# Minibinder variants against a bacterial 6-phosphogluconate dehydrogenase domain

The target is a bacterial 6-phosphogluconate dehydrogenase NADP-binding domain-containing protein.

Target sequence: MKLGMIGLGRMGGNMAERLISGGHQIVAYDSDDSAVAALAKKGASAAQSLSDVISQLDAPRTVWVMVPAGEITENTLNDLIEILDAGDTLIDGGNSNYKQSIRRAEVHIKMV

Starting binder, a minibinder: MIKVHYAVDDEGEAIALAIDEEKSIIYIFPGEFEDVKNGKVPFYELDVKKGEATYISPENNPEYYKKISEEYREAFKAL

Predicted complex (target, then binder):
């Protein structure tokens, strides 16, 4: 399965490594270039931006966001919703209490 | 069938993904690691082809919760 992973900290990076070891393809992005490079050495496809993650995935897309909760997470989700297509899935796994929210991107209609 | 992958943070919170590639379904098990490890948490069922997610709990769908949690526990043991 080919997935997008955004946020390559402890949780996102470890999950991406396990998925790669399990034979899945990961398109990885983080604002920290060294984090992307480290995961690319382990078999991930490096992305240069959120738009680049999308360009490397075929629809319907599954994109996992694993960044710390707060303003960074909200901005990232909003940016992704603007560039994802209807039928794509955005998974927000990005805080330590793991009250997970799953959003469906429907050409930005689901911004409520 | 399903293959399990998980990550745990420094506080003991975890996410496990159980992936059924043939059905294109991802089951998402979030919670405290001991509960996640033992398959004792409600989960999300994501149909990646349809872009549909469903929350499954012992309360809202007890038979399906039991069925998938049992398959998940067996797959987790195989790690």
């Amino acid at each position: 399965m080919k997935l997008g992973m955004i946020g390559l900290g402890r949780m996102g990076g470890n999950m991406a490594e396990r998925l790669i070891s399990g034979g899945h393809q990961i398109v990885a992005y983080d604002s920290d270039d060294s984090a992307v490079a480290a995961l690319a050495k382990k078999g991930a496809s490096a992305a240069q931006s959120l738009s680049d993650v999308i360009s490397q995935l075929d629809a319907p897309r599954t994109v996992w966001v694993m960044v710390p909760a707060g303003e960074i997470t909200e901005n990232t989700l909003n940016d992704l919703i603007e560039i994802l297509d209807a039928g794509d899935t955005l998974i927000d796994g990005g805080n330590s209490n793991y009250k997970q929210s799953i959003r469906r991107a429907e050409v930005h209609i689901k911004m409520v | 069938m399903i293959k399990v992958h998980y990550a745990v943070d420094d506080e003991g919170e975890a996410i496990a993904l159980a992936i059924d590639e043939e059905k294109s379904i991802i089951y998402i098990f979030p919670g405290e690691f001991e509960d996640v490890k033992n398959g004792k948490v409600p989960f999300y069922e994501l149909d990646v082809k349809k872009g549909e997610a469903t929350y499954i709990s012992p309360e809202n769908n007890p038979e399906y919760y039991k069925k998938i949690s049992e398959e998940y526990r067996e797959a987790f043991k195989a790690l």

Every structure and every change in binding described here is computed by a prediction model; nothing has been measured in the lab.

## 1. I15F

Should I15F be made in the starting design, which serves as the reference, recognition of the target is predicted to deteriorate sharply. Ile15 lies on the binder's strand 2, where it touches the target's Met11, Met15, Trp64, Met66 and Gly93. With Phe15 the model no longer settles on a reliable pose, so no new contacts can be read. Phe is as hydrophobic as the site seems to ask, so its larger, flat ring may simply not fit among these residues. The reference stays as it is.

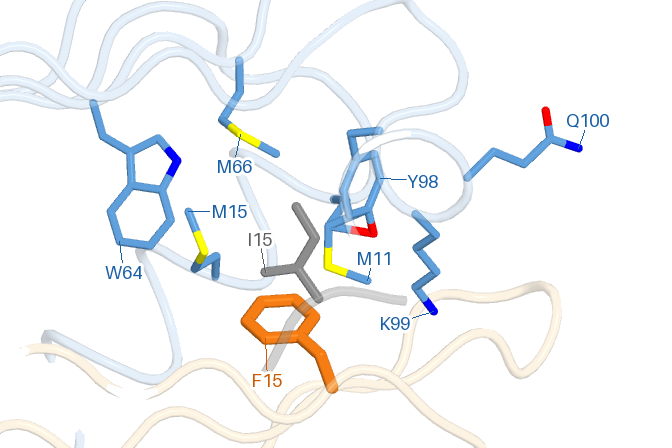
Close-up of I15F, with the old side chain in gray, the new one in orange and target residues including Met11, Met15, Trp64 and Met66 in blue. These views use one predicted model apiece and draw its polar contacts as dashes; some don't hold up in repeat predictions, and the text doesn't count them.

## 2. E11D

With E11D in place, predicted binding stays level. Glu11 sits in a loop of the binder and has no lasting contact with the target. Asp11 comes just within reach of the target's Arg103, and elsewhere the binder's Tyr44 gains a contact with the target's Val107. The replacement keeps the negative charge and only shortens the side chain, which may be why so little changes. The reference is kept.

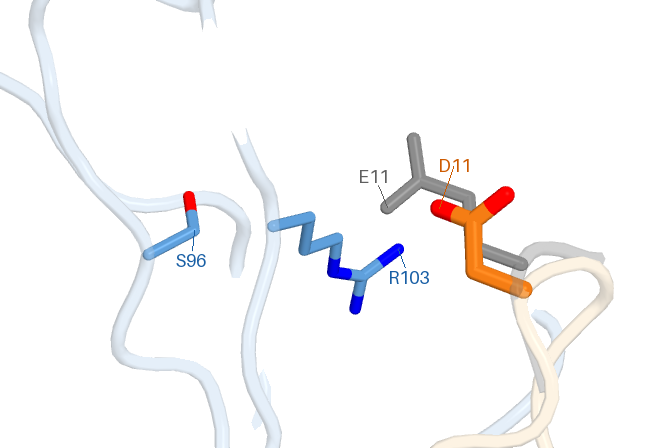
Close-up of E11D, with the target's Ser96 and Arg103.

## 3. I15L

Probably, I15L leaves the binder holding the target about as tightly as before, by the model's estimate. The replacement is again on strand 2, in the pocket lined by the target's Met11, Met15, Trp64, Met66 and Gly93. Leu15 keeps Met15, Trp64 and Met66 but gives up Met11 and Gly93. Leu and Ile are both aliphatic and equal in size, so the site probably still receives the greasy bulk it needs. The reference does not change.

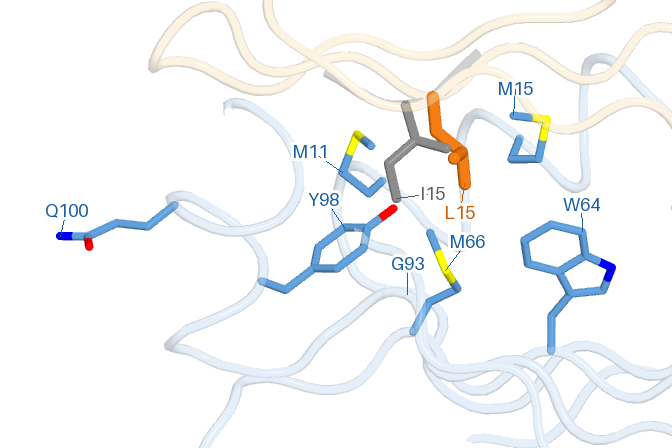
Close-up of I15L, with target residues including Met11, Met15, Trp64, Met66 and Gly93.

## 4. I19A

Should I19A be made, recognition of the target is predicted to deteriorate sharply. Ile19, on strand 2 of the binder, rests against the target's Met1 and His24. The variant has no pose the model trusts, so its contacts cannot be compared directly. Ala is hydrophobic too, but much smaller, and the likely cost is the lost bulk against Met1 and His24. Ile19 remains in the reference.

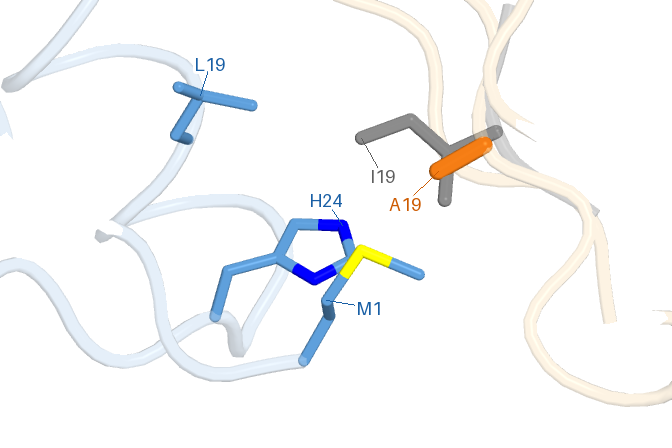
Close-up of I19A, the variant laid onto the earlier design's pose, with the target's Met1, Leu19 and His24.

## 5. S24N and P30A

With S24N and P30A in place, predicted binding rises. Both positions are on strand 3. Residue 24 grazes the target's Met1 as Ser and does the same as Asn. Pro30 has no lasting contact, whereas Ala30 rests against the target's Ala105, a residue that the binder's Glu13 now touches as well. The new contacts around Ala105, small and nonpolar, may help, but the two replacements came together and their shares cannot be separated. Both are carried forward into the new reference.

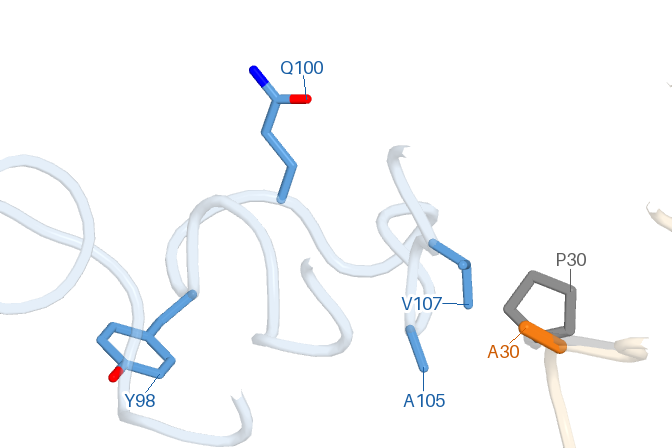
Close-up of P30A, with the target's Tyr98, Gln100, Ala105 and Val107.

## 6. A14K

Probably, A14K leaves the binder holding the target much less tightly, according to the model. Ala14, on strand 2, lies at the edge of contact with the target's Met11 and Ala105. Lys14 has no lasting contact, and the whole pose shifts. The backbone of the binder's Val8 gains a hydrogen bond to the target's Asn14, and Ile15 reaches Tyr98. In exchange, the backbone of Tyr6 loses its hydrogen bond to Arg18, and Glu13 loses Arg104 and Ala105. A long, charged side chain is probably unwelcome beside nonpolar Met11 and Ala105. The reference keeps Ala14.

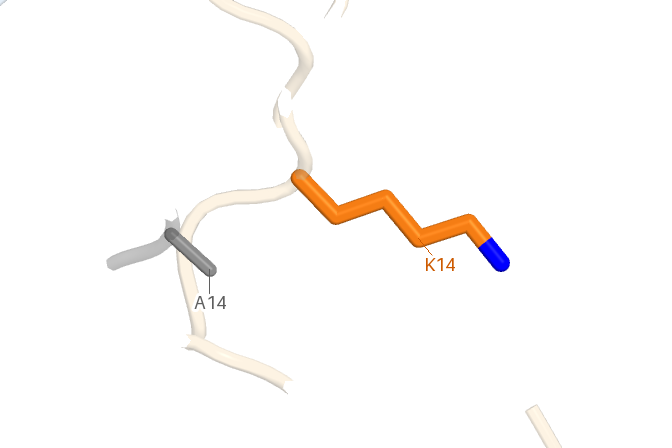
Close-up of A14K, the old binder laid onto the new pose, with no target residue near enough to be drawn.

## 7. D10A

Should D10A be made, recognition of the target is predicted to continue essentially unaltered. Asp10 is in a loop of the binder and forms a salt bridge with the target's Arg10. Ala10 cannot, and only skims that residue. An attraction between opposite charges is lost, yet the prediction hardly moves, so this salt bridge probably adds little overall. Asp10 stays in the reference.

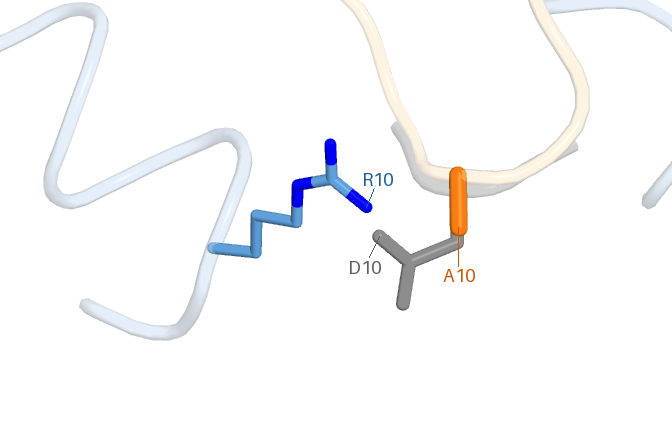
Close-up of D10A, with the target's Arg10.

## 8. L17W

With L17W in place, predicted binding falls steeply. Leu17 is on strand 2, against the target's Met15, Leu19 and Trp64. The Trp17 variant yields no dependable pose, so its contacts cannot be read. Trp is hydrophobic but far larger than Leu, and the space beside these three residues is probably too small for it. The reference keeps Leu17.

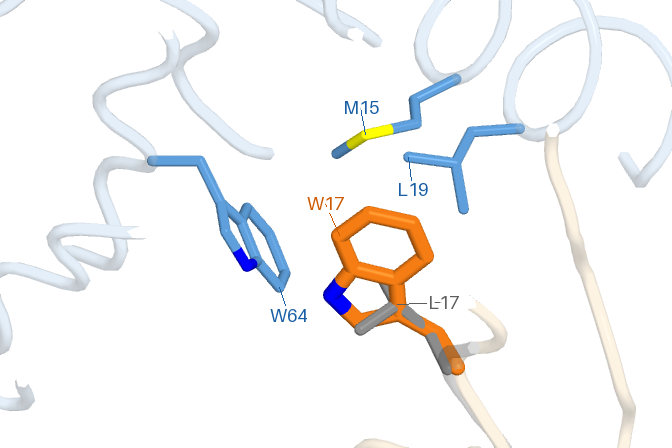
Close-up of L17W, with the target's Met15, Leu19 and Trp64.

## 9. V8L and V48K

Probably, V8L and V48K together leave the binder holding the target much less tightly, in the model's view. Val8, on strand 1, brushes the target's Met11; Leu8 brushes Arg10, Met11 and Asn14. Val48, in a loop, leans on the target's Met1; Lys48 gives that up for a hydrogen bond to Thr62. Trading a nonpolar contact for a polar one may be part of the cost, though the pair does not show which replacement does the harm. Neither is kept.

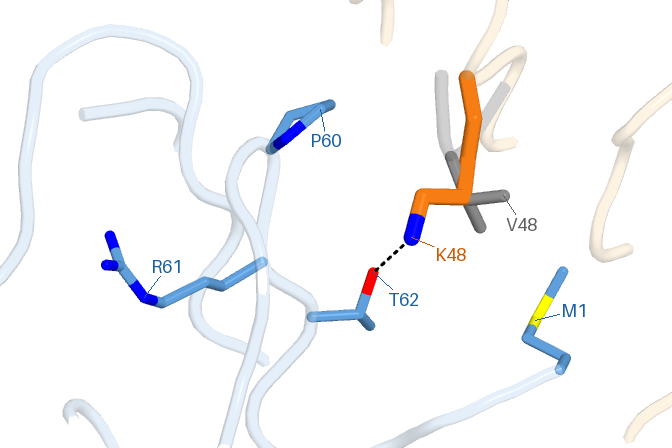
Close-up of V48K, with the target's Met1, Pro60, Arg61 and Thr62.

## 10. E13N and L46I

Should E13N and L46I be made, recognition of the target is predicted to deteriorate. Glu13, on strand 2, lies against the target's Arg104 and Ala105, and its side chain hydrogen-bonds to the backbone of Ala105. Asn13 drops all of this and merely grazes Met11, Ser96 and Tyr98. On strand 4, residue 46 moves from Thr89, as Leu, to Ile91 and Ile109, as Ile. Losing a negative charge beside Arg104 is a plausible cause, but the effect of L46I cannot be separated from it. The reference retains both original residues.

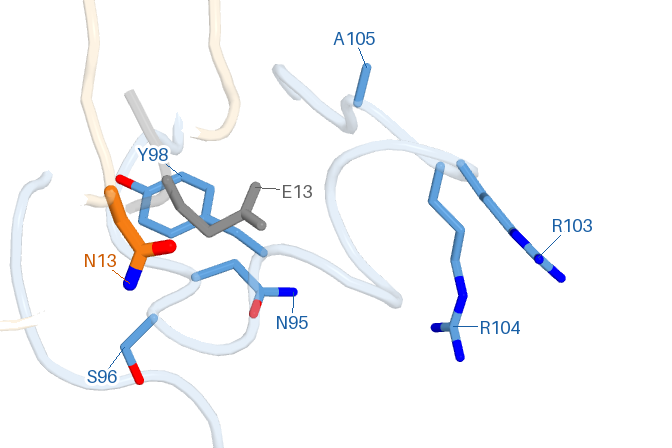
Close-up of E13N, with target residues including Ser96, Tyr98, Arg104 and Ala105.

## 11. V8S and V48I

With V8S and V48I in place, predicted binding falls. Residue 8, on strand 1, grazes the target's Met11 both as Val and as Ser. Residue 48, in its loop, stays against Met1 both as Val and as Ile. The listed contacts are therefore unchanged and do not explain the drop. One possibility is that polar Ser suits the neighborhood of Met11 less well than Val, but the pairing leaves this open. The reference is unchanged.

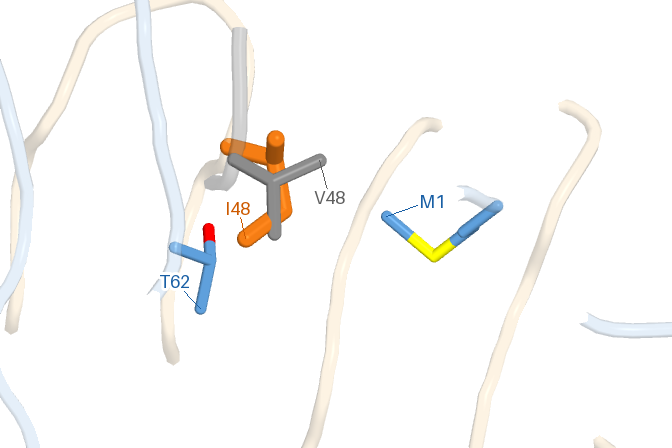
Close-up of V48I, with the target's Met1 and Thr62.

## 12. G51D

Probably, G51D leaves the binder holding the target much less tightly, as modelled. Gly51 is on strand 5, just within reach of the target's Gly87, Thr89 and Met111. With Asp51 the model finds no pose it can trust. Gly has no side chain, so the replacement adds both bulk and a negative charge at a close approach, and either could be the problem. Gly51 stays.

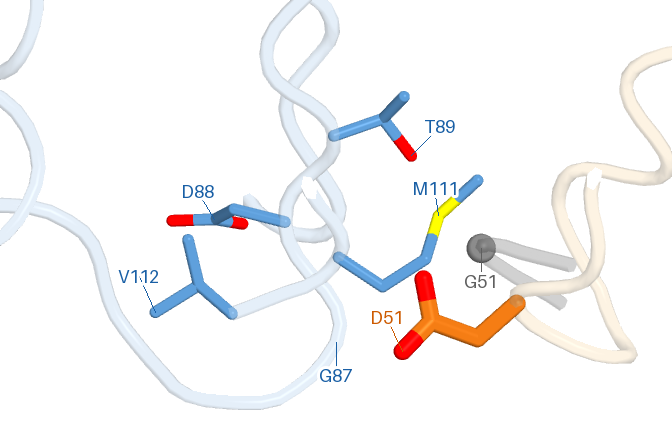
Close-up of G51D, with target residues including Gly87, Thr89 and Met111.

## 13. A18G and S57T

Should A18G and S57T be made, recognition of the target is predicted to improve. Residue 18 is on strand 2 and residue 57 in a loop, and neither has a lasting contact with the target before or after the change. The contacts do not explain the gain, nor can it be assigned to one replacement. Both join S24N and P30A in the new reference.

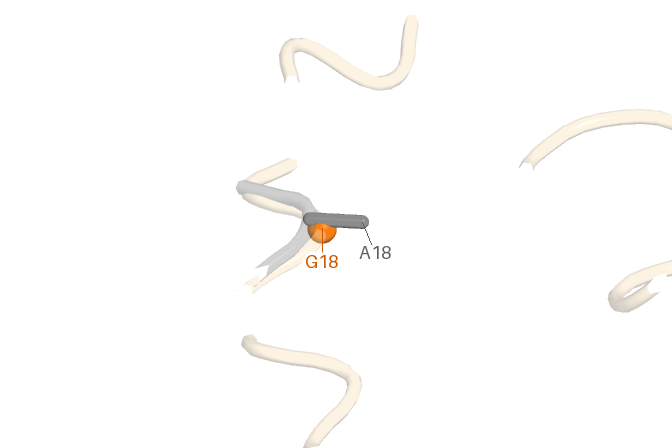
Close-up of A18G, with no target residue near enough to be drawn.

## 14. H5Y

With H5Y in place, predicted binding rises. His5, on strand 1, touches only the target's Leu19 in the reference. Tyr5 touches Arg18, Leu19, Gly22 and His24, and also hydrogen-bonds to His24. Tyr offers a larger aromatic surface while keeping a polar group, which probably suits this mix of nonpolar and polar neighbors. H5Y stands alone here, so the predicted gain belongs to it, and it enters the reference.

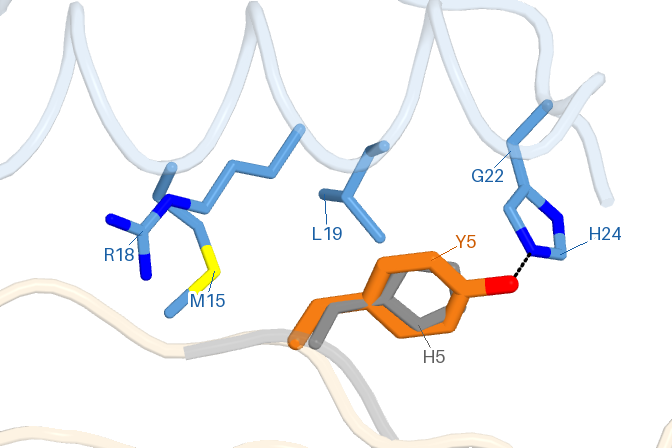
Close-up of H5Y, with target residues including Arg18, Leu19, Gly22 and His24.

## 15. V48P and Y55F

Probably, V48P and Y55F together leave the binder holding the target less tightly, by prediction. Residue 48, in its loop, still leans on the target's Met1 as Pro. Residue 55, on strand 5, has no lasting contact as Tyr or as Phe. The one listed loss is elsewhere, where the binder's Ile26 no longer touches Leu3. That may contribute, but the contacts do not show which replacement is responsible. The reference keeps Val48 and Tyr55.

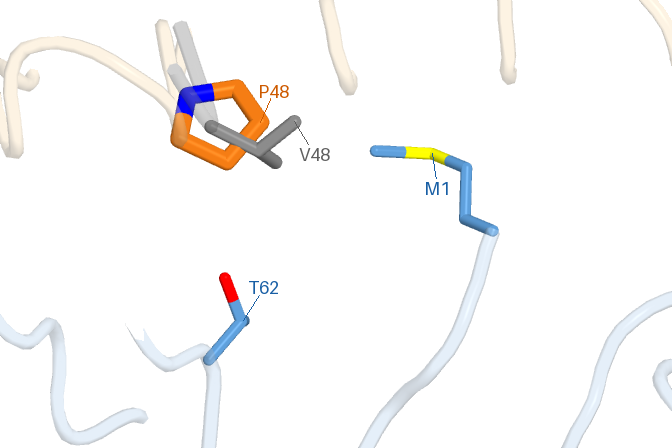
Close-up of V48P, with the target's Met1 and Thr62.

## 16. I28L

Should I28L be made, recognition of the target is predicted to deteriorate. Residue 28, on strand 3, touches the target's Trp64 and Val107 both as Ile and as Leu. The losses are at other binder residues: Ile26 lets go of Leu3, and Leu46 of Thr89. Leu has the same size and polarity as Ile but a different shape, which may be enough to disturb these neighbors. Ile28 stays in the reference.

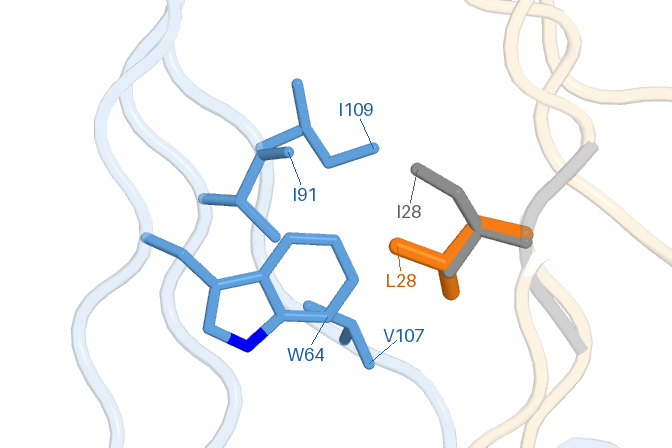
Close-up of I28L, with target residues including Trp64, Ile91 and Val107.

## 17. E13Y and E32Y

With E13Y and E32Y in place, predicted binding stays level. In the reference Glu13, on strand 2, only grazes the target's Met11, while Tyr13 rests against Tyr98. On strand 3, Glu32 has no lasting contact, and Tyr32 just reaches Ile102. The added aromatic contacts seem to bring no net benefit, though opposing effects from the two replacements could be hidden. The reference is kept.

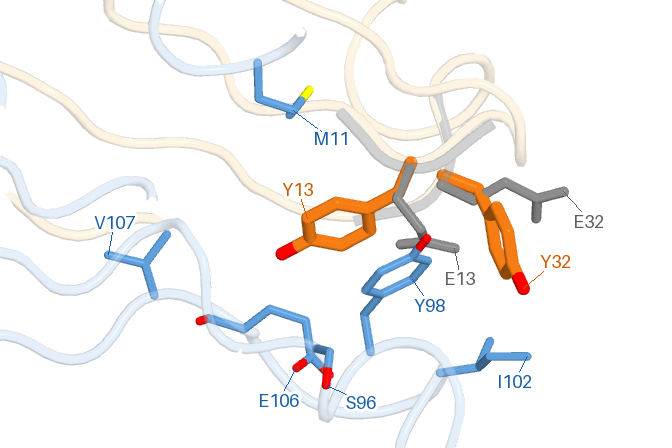
Close-up of E13Y and E32Y, with target residues including Met11, Tyr98 and Ile102.

## The best design and what the target wants

The best design carries H5Y, A18G, S24N, P30A and S57T, and is predicted to bind far better than the starting design.

Final binder: MIKVYYAVDDEGEAIALGIDEEKNIIYIFAGEFEDVKNGKVPFYELDVKKGEATYITPENNPEYYKKISEEYREAFKAL

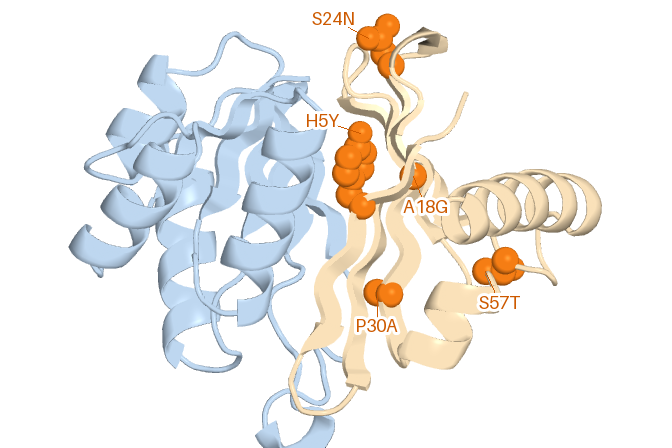
The whole final complex, target in pale blue and binder in pale orange, with the side chains that differ from the start as orange spheres.

The predictions favor a binder that sets medium-sized aliphatic side chains against this target's nonpolar surface. Strand 2 carries much of this. Position 15 accepts Ile or Leu near Met15, Trp64 and Met66, but not Phe; position 17 favors Leu over Trp; and position 19 needs more bulk than Ala provides against Met1 and His24. On strand 3, Ile is preferred to Leu at position 28.

Position 5 favors Tyr, which combines aromatic surface with a hydrogen bond to His24. Small residues are favored where the binder passes close to the target: Ala rather than Lys at 14, Gly rather than Asp at 51. The salt bridge from Asp10 to Arg10 appears dispensable.

Other lessons are less certain because replacements came in pairs. Val is the safer choice at positions 8 and 48, since every variant changing them is predicted to do worse. Glu13 may matter when it lies near Arg104, but it was replaced without predicted loss once that contact was absent. The gains from S24N with P30A, and from A18G with S57T, belong to the pairs. What to avoid, on these predictions, is oversized aromatics at 15 and 17, added charge at 14 and 51, and lost bulk at 19.